# Mutations in a nanobody designed against a Terrabacter SRPBCC family protein

Target sequence: MSLMARLEKRWDARRTGLEPISCEVSTTVAASRERVWTFLVHPRSAQLLDPTVVKAFRVPGTPMAGVGEQHCTVLRQGDILAAHLTELVAIDAPRSIAFRSLTVPGGFLSSYGLEEVHGGCLLTYRVEGQVAAGSGAAAERAARSNATEALTMLRAVVESGAILPPPD

Starting nanobody (both chains numbered sequentially): EVQLVESGGGLVQAGGSLRLSCAASGSTISSNFVGWYRQAPGKQRVVVASINKKGRILYSNSVKGRFTISRDNAKNTVYLQMNSLKPEDTAVYYCWLTDNDGRDYWGQGTQVTVSS

Predicted starting complex, target first:
Amino acid sequence: MSLMARLEKRWDARRTGLEPISCEVSTTVAASRERVWTFLVHPRSAQLLDPTVVKAFRVPGTPMAGVGEQHCTVLRQGDILAAHLTELVAIDAPRSIAFRSLTVPGGFLSSYGLEEVHGGCLLTYRVEGQVAAGSGAAAERAARSNATEALTMLRAVVESGAILPPPD
Amino acid sequence: EVQLVESGGGLVQAGGSLRLSCAASGSTISSNFVGWYRQAPGKQRVVVASINKKGRILYSNSVKGRFTISRDNAKNTVYLQMNSLKPEDTAVYYCWLTDNDGRDYWGQGTQVTVSS
């Protein structure tokens, strides 16, 4: 990161009360890139990956397998249900896909990159966004831990032989 | 340094049972994603069973209903009870742990051979 970019980042945090965070984690999945891709693009895969997810689906009326497709994930948090919405903003099947959050403040963007390697598929996850100024270091540690858990679960589910139902 | 030591493998007749143990040191199994992978000759290492940090258990479809993963946090040990064994369960079984940075740790492996 250049000096100018570092200075601009600090200035923006002071002006907005927000500071940027990012992390990147990777794992190798013992499955074809195409199989990993199927799990990444299927809206119902979240129900297999996260036990707090009650329901996950493509929002009706949004594009199918293209930019602008929206996904809703309904999570149980204690006695309440929360809905998280994401929107597909970039896709290059079966190599990469990116989503932005529509419900979490901070302009959060997550992306997956897939590369064929000996022994399977290298899966790389990135997340970036903004959080309250002063909380960035703790937020990045939490984001890394959460991303690692998610990627490890996805690897385990894909390698377990799990089969997704056909897309809606 | 994280070390994982498996034990309990061996030769068994189809329909039999074995119990694998994995003693961990240098890391706490209750704080990490842990489990068992296996590698049959000429094949890739694949998951058999796992427990995540919140205690959620996952089994591969090929062993569901026959294998049971468990852990003893006081002994820092993870177990795999294998019942109704089949010849296709023949493999080297590896204890596995993934830390919060995504680093994987593997044991040396223990051979399980199921004869028909």
């Amino acid at each position: 990161m250049s000096l100018m970019a570092r200075l601009e980042k600090r200035w923006d945090a002071r002006r907005t009360g927000l500071e940027p965070i990012s992390c990147e984690v990777s794992t190798t999945v013992a499955a074809s890139r195409e199989r990993v891709w199927t799990f990444l693009v299927h809206p119902r895969s979240a129900q297999l990956l996260d036990p707090t997810v009650v329901k996950a689906f493509r929002v009706p009326g949004t594009p199918m397998a293209g930019v602008g497709e929206q996904h809703c994930t309904v999570l149980r948090q204690g006695d309440i249900l929360a809905a998280h919405l994401t929107e597909l903003v970039a896709i290059d099947a079966p190599r990469s896909i990116a989503f932005r959050s529509l419900t979490v403040p901070g302009g959060f963007l997550s992306s997956y990159g897939l590369e064929e390697v000996h022994g399977g598929c290298l899966l790389t996850y990135r997340v970036e966004g903004q959080v309250a100024a002063g909380s960035g270091a703790a937020a990045e540690r939490a984001a890394r831990s959460n991303a690692t858990e998610a990627l490890t679960m996805l690897r385990a589910v894909v390698e377990s032989g799990a089969i997704l139902p056909p897309p809606d | 340094e994280v070390q994982l030591v498996e034990s309990g493998g061996g030769l068994v007749q189809a329909g039999g049972s074995l119990r694998l143990s994995c003693a961990a040191s240098g890391s706490t199994i209750s704080s990490n994603f842990v489990g068992w992978y296996r590698q049959a000759p000429g094949k890739q290492r694949v998951v058999v069973a796992s427990i995540n940090k919140k205690g959620r258990i996952l089994y591969s479809n090929s062993v569901k209903g026959r294998f049971t993963i468990s852990r003893d946090n006081a002994k820092n040990t993870v177990y795999l009870q294998m019942n109704s064994l089949k010849p296709e369960d023949t493999a080297v079984y590896y204890c596995w742990l993934t830390d919060n940075d995504g680093r994987d740790y593997w044991g040396q492996g223990t051979q399980v051979t199921v004869s028909s």

All structures and effects on binding described here were computed, and would need to be confirmed by experiment.

## G102Y

The starting nanobody served as the first template. G102Y replaced a CDR3 glycine that only grazed target T148. Per the model, the mutation probably lowered affinity sharply, and it was discarded. No reliable pose emerged, so a lack of room for the ring remained a conjecture.

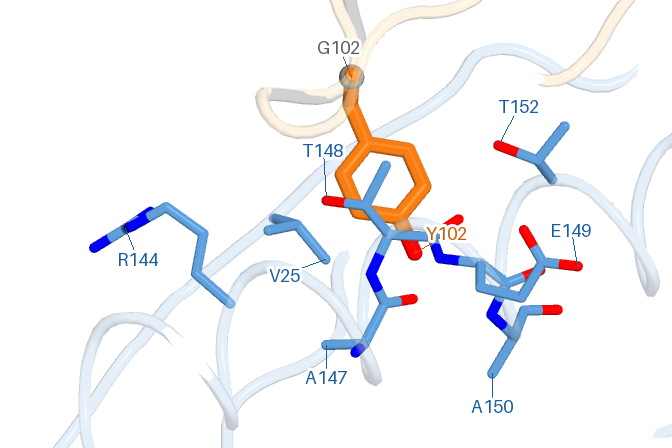
G102Y overlaid on the template's pose near target T148 and T152, with the old residue gray, the new one orange and target residues blue. Each close-up shows one of several predicted models, with close polar atoms joined by dashes; a bond that most other predictions lack is treated as absent in the text.

## L58V

L58V shortened a CDR2 leucine that lay against target A156, V157 and S160. It appeared to improve predicted binding and entered the template. V58 touched only target V157, and nanobody V47 and K53 also lost some packing. The contacts did not explain the gain, although a compact side chain may have fitted this helix more easily.

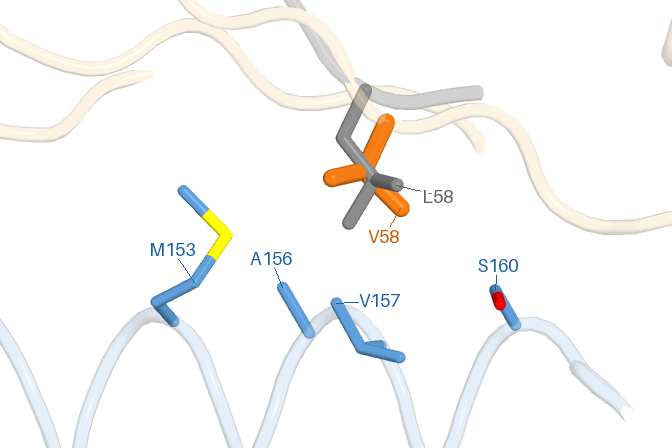
L58V beside target A156, V157 and S160.

## N52Q+R56G+Y59L

This variant altered three CDR2 residues. N52 had hydrogen-bonded to target E149, R56 had bonded to the backbone of target L48, and both had touched target M153; Y59 had merely brushed target S160. Compared with the template, the variant was predicted to reduce affinity greatly and was dropped. It could not be placed confidently, and no single mutation could be blamed.

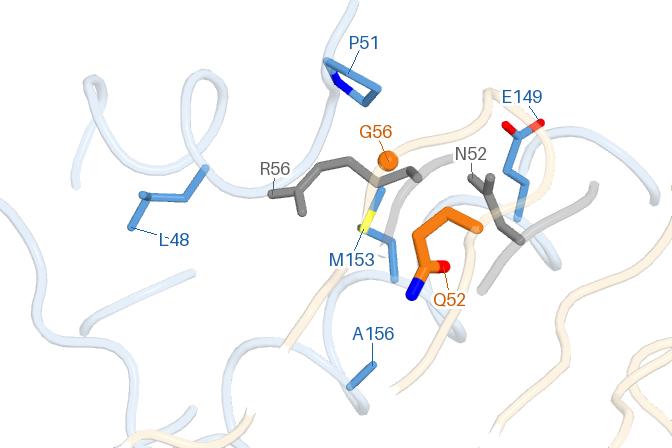
N52Q and R56G near target L48, E149 and M153.

## T98V

T98V exchanged a hydroxyl for a methyl group in CDR3, where threonine had rested on target T152 and hydrogen-bonded to target R155. The model indicated a probable boost in affinity, and the mutation was kept. V98 still met target T152, while framework Y37 took over the bond to target R155 and packed against target E159. A nonpolar side chain may thus have suited position 98 because another residue could satisfy the arginine.

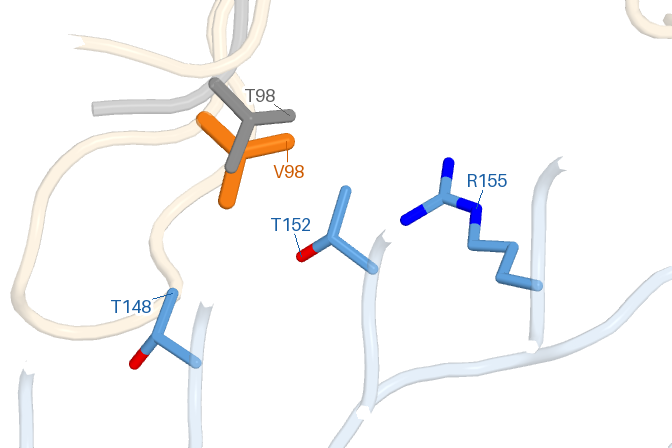
T98V beside target T152 and R155.

## N100D

N100D placed a negative charge on a CDR3 residue whose backbone hydrogen-bonded to target T148. It appeared to have little effect on modelled binding, and the template stood. D100 kept that bond and added packing and a hydrogen bond with target S145, a gain perhaps offset by the cost of stripping water from a carboxylate.

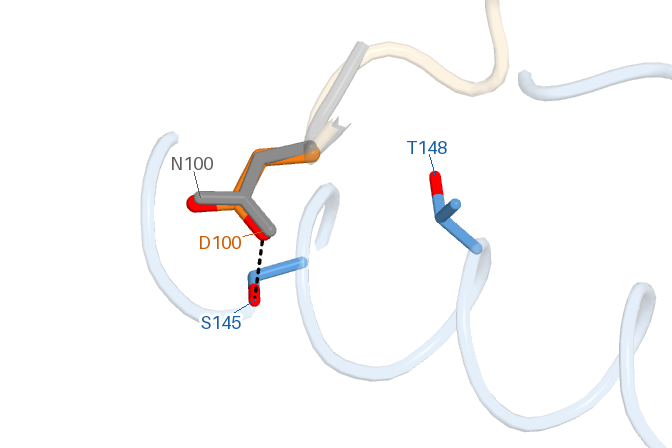
N100D with target S145 and T148.

## F33K

F33K replaced a CDR1 ring that covered target E149, T152, M153 and A156. Relative to the template, it was predicted to reduce affinity severely, so phenylalanine stayed. No dependable pose was obtained. Lysine may have been a poor substitute for a flat group lying across the helix.

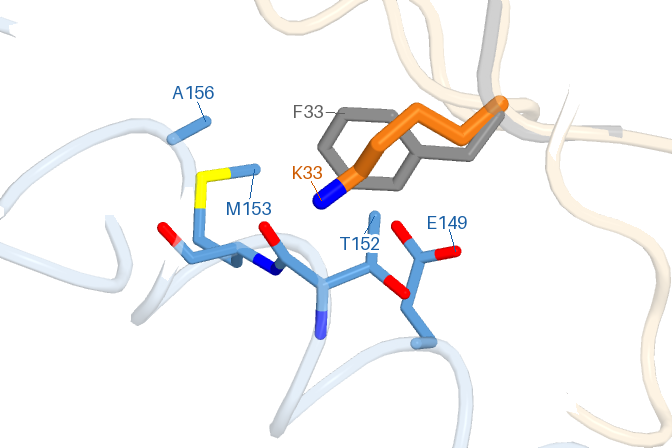
F33K overlaid on the template's pose near target E149, T152, M153 and A156.

## D104E

D104E lengthened the CDR3 acid that formed a salt bridge with target R155. According to the model, it probably raised affinity, and it joined the template. E104 made the same salt bridge, so the extra methylene may simply have let the charges meet with less strain.

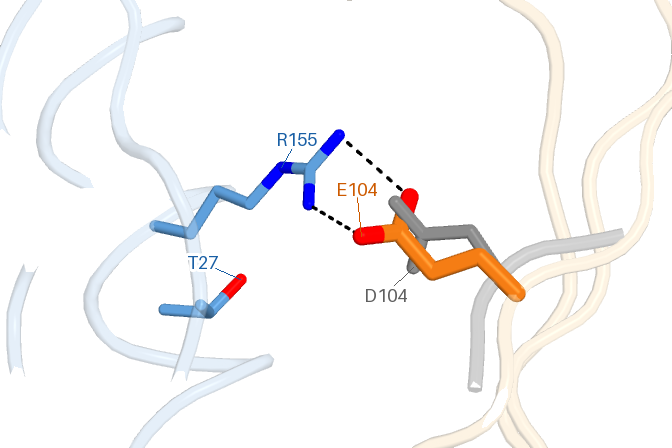
D104E near target T27 and R155.

## S31I+R56Y+N100D

This variant carried one mutation in each CDR. S31 had made no lasting contact, R56 had bonded to the backbone of target L48 and touched target M153, and the N100 backbone had bonded to target T148. The combination appeared to improve computed binding and became the template.

I31 still lacked a steady partner, Y56 lay against target P51 and M153, and D100 again engaged target S145. Nanobody N32 gained a bond to the backbone of target S145 and packing against target T148 and E149, while nanobody F33 and N52 lost some packing. An aromatic ring plausibly suited the proline and methionine surface, but the gain could not be assigned to one mutation.

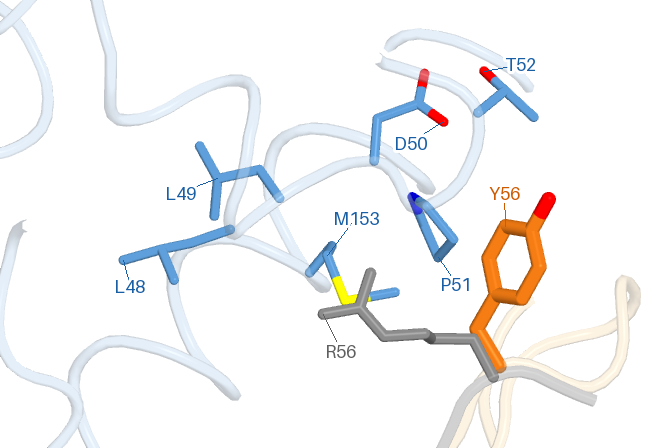
R56Y near target L48, P51 and M153.

## N52T+D100N+D101E

Before these mutations, N52 had hydrogen-bonded to target E149, D100 had bonded to target S145 and T148, and D101 in CDR3 had leaned on target R144. Against the template, the variant was predicted to reduce affinity and was set aside. E101 gained a salt bridge with target R144, but T52 scarcely reached target E149, and N100 kept only the contacts with target S145. The lost hydrogen bonds may have outweighed the new charge pair.

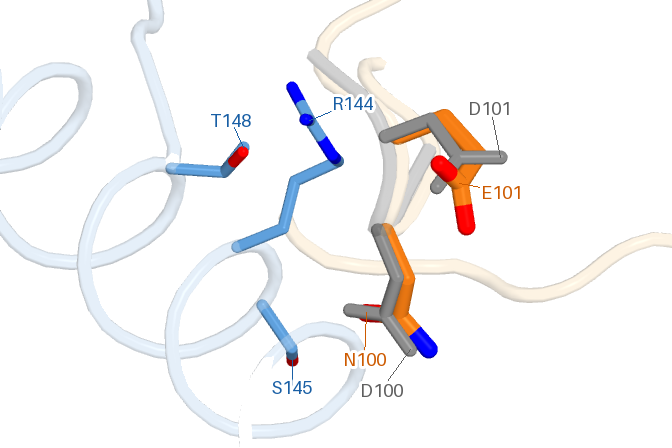
D100N and D101E beside target R144, S145 and T148.

## K53R

K53R replaced a CDR2 lysine that hydrogen-bonded to target S145. Per the model, it probably left affinity about the same, and it was not adopted. R53 bonded to the same serine, suggesting that either long, basic donor would serve.

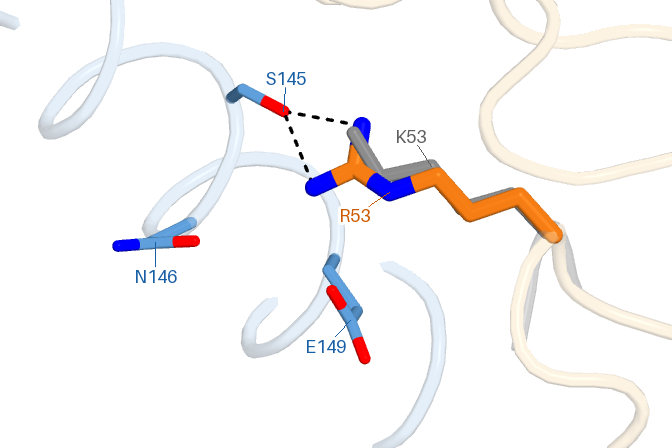
K53R near target S145, N146 and E149.

## D100L

D100L put a nonpolar side chain where the CDR3 aspartate had bonded to target S145 and, through its backbone, to target T148. It appeared to impair predicted binding heavily and was rejected. L100 made only glancing contacts, and nanobody N32 and N52 lost their hydrogen bonds to the target. A small polar residue here, whether aspartate or asparagine, seemed to help seat the neighbouring loops.

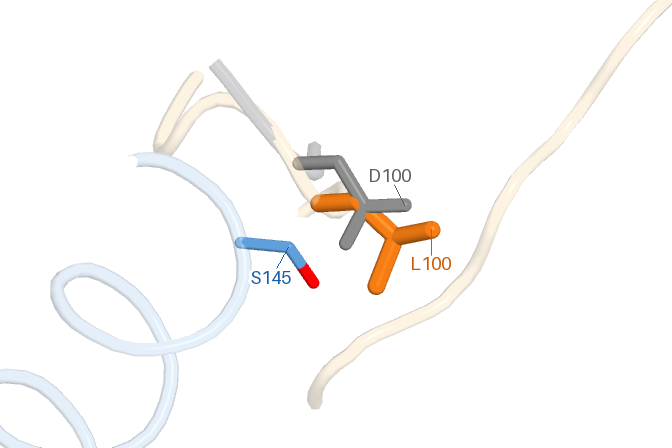
D100L beside target S145.

## N32H+Y56R+D100T

These mutations spanned all three CDRs. N32 had contacted target S145, T148 and E149, Y56 had covered target P51 and M153, and D100 had bonded to target S145 and T148. The variant was predicted to bind far more weakly than the template, which was retained.

H32 added contacts with target S145, and R56 traded target P51 for the backbone of target L48. T100 hardly met the target, and nanobody K53 and K54 each lost a contact. The disengagement at position 100 resembled that of D100L and may have contributed.

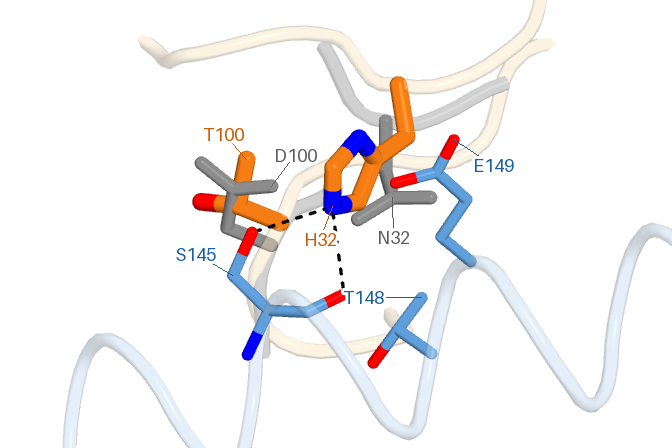
N32H and D100T with target S145, T148 and E149.

## Y56R+V58L+E104D

This variant restored three starting residues. Y56 had touched target P51 and M153, V58 had by now settled against target A156 and V157, and E104 had paired with target R155. The model pointed to a probable steep fall in affinity, and the template was unchanged.

D104 kept the salt bridge, but R56 touched only target P51 and L58 moved to target M153. Framework Q44 switched backbone partners, and framework N61 lost its bonds to target S160 and G161. The mutations together seemed to have shifted the nanobody on the target.

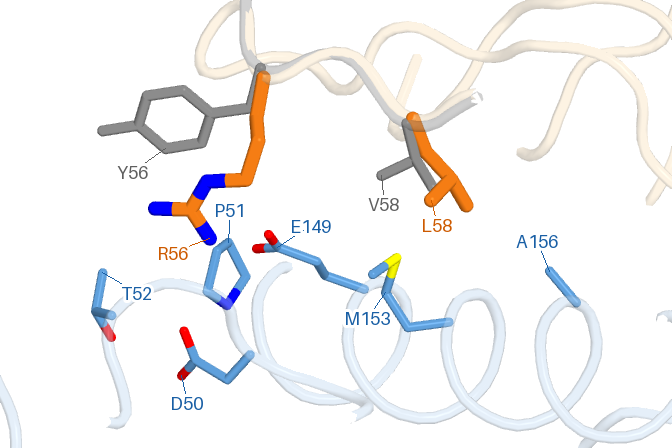
Y56R and V58L near target P51, M153 and A156, with the template overlaid on the variant's pose.

## F33R+W96F+D99S

Of the residues mutated here, F33 had lain across target E149, T152 and M153. In CDR3, W96 had rested on target T152 and R155, and D99 had skimmed target T148. The combination appeared to have essentially no effect on modelled binding and was not carried forward.

R33 still packed against target T152 and M153, F96 had no persistent contact, and S99 remained peripheral. New packing by nanobody V58 and V98 may have offset losses that extended to nanobody N52 and D101. Arginine's planar end perhaps replaced a ring better than lysine had, although the template and accompanying mutations also differed.

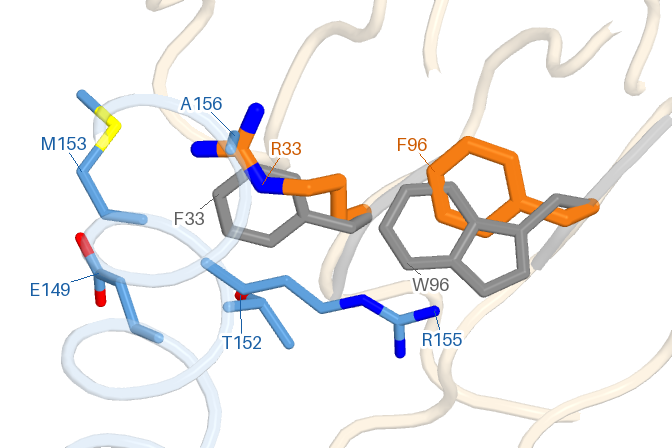
F33R and W96F near target T152, M153 and R155.

## N52Q+D99E+G102F

All three mutations enlarged a residue. N52 had hydrogen-bonded to target E149, while D99 and G102 had lain at the fringe of target T148. Compared with the template, the variant was predicted to reduce affinity greatly and was discarded. No trustworthy pose was available to explain this, though N52Q and a ring at position 102 had each occurred in an earlier variant with the same result.

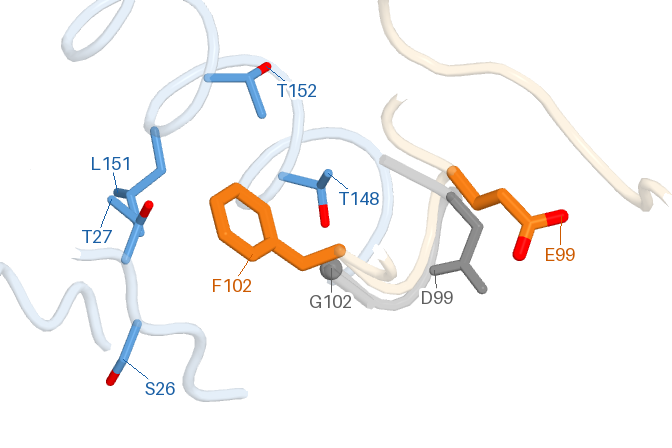
G102F and D99E near target T27, T148 and T152.

## N52R

N52R introduced a long, basic side chain where the CDR2 asparagine had bonded to target E149. By the model's estimate, it probably lowered affinity sharply, so asparagine remained. R52 formed salt bridges with target D50 and E149 and touched target P51 and M153, but nanobody K54 lost its packing and salt bridge with target E149. Arginine may have displaced an existing partner while crowding an already basic loop.

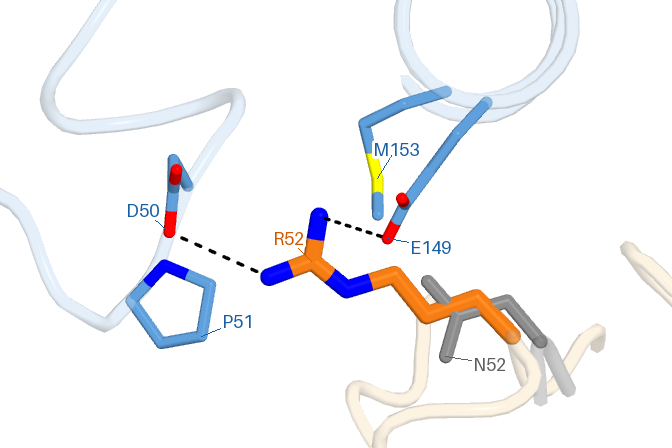
N52R among target D50, P51, E149 and M153.

## K54P

K54P removed the CDR2 lysine that lay against target E149 and formed a salt bridge with it. Predicted binding appeared largely unaffected, and the template was kept. P54 barely reached that glutamate, and nanobody K53 lost its bond to target S145. Both interactions therefore seemed dispensable, so displacement of K54 was unlikely to explain the N52R result by itself.

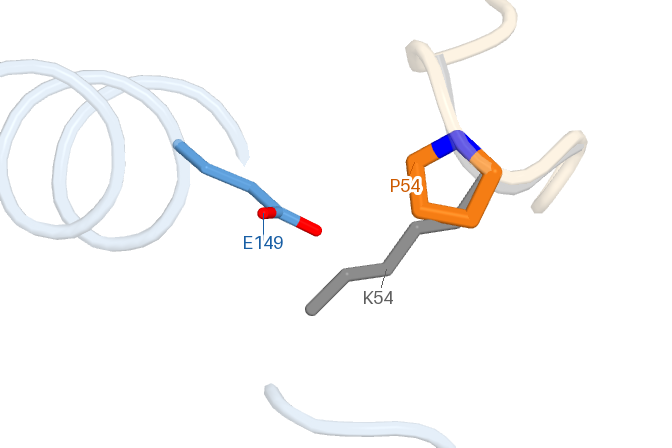
K54P beside target E149.

## S31I+R56Y+L58V+T98V+N100D+D104E

The best design was the template completed by S31I+R56Y+N100D, which also carried L58V, T98V and D104E. It had a confidently modelled interface and was predicted to bind far better than the starting nanobody.

Final sequence: EVQLVESGGGLVQAGGSLRLSCAASGSTISINFVGWYRQAPGKQRVVVASINKKGYIVYSNSVKGRFTISRDNAKNTVYLQMNSLKPEDTAVYYCWLVDDDGREYWGQGTQVTVSS

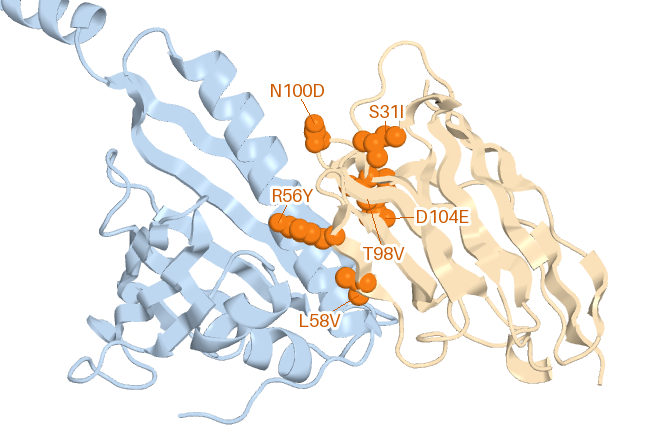
The final complex, with the target pale blue, the nanobody pale orange and the mutated side chains as orange spheres.

The predictions favored a binder that followed the target helix from R144 to S160 and matched its changing chemistry. At the polar end, small hydrogen-bonding residues at nanobody positions 32, 52 and 100 met target S145, T148 and E149. Further along, phenylalanine at 33 and valines at 58 and 98 suited the surface formed by target T152, M153, A156 and V157. Tyrosine at 56 extended this packing to target P51, though it was tested only in combinations. Glutamate at 104 was the preferred partner for target R155, and framework Y37, Q44 and N61 supplied further hydrogen bonds.

Nanobody positions 53 and 54 tolerated the mutations tried. The predictions disfavored lysine at 33, arginine at 52, leucine at 100 and an aromatic ring in place of G102. They did not reliably reward added hydrogen bonds or salt bridges, and favored modest adjustments of side-chain size and polarity at positions already in contact.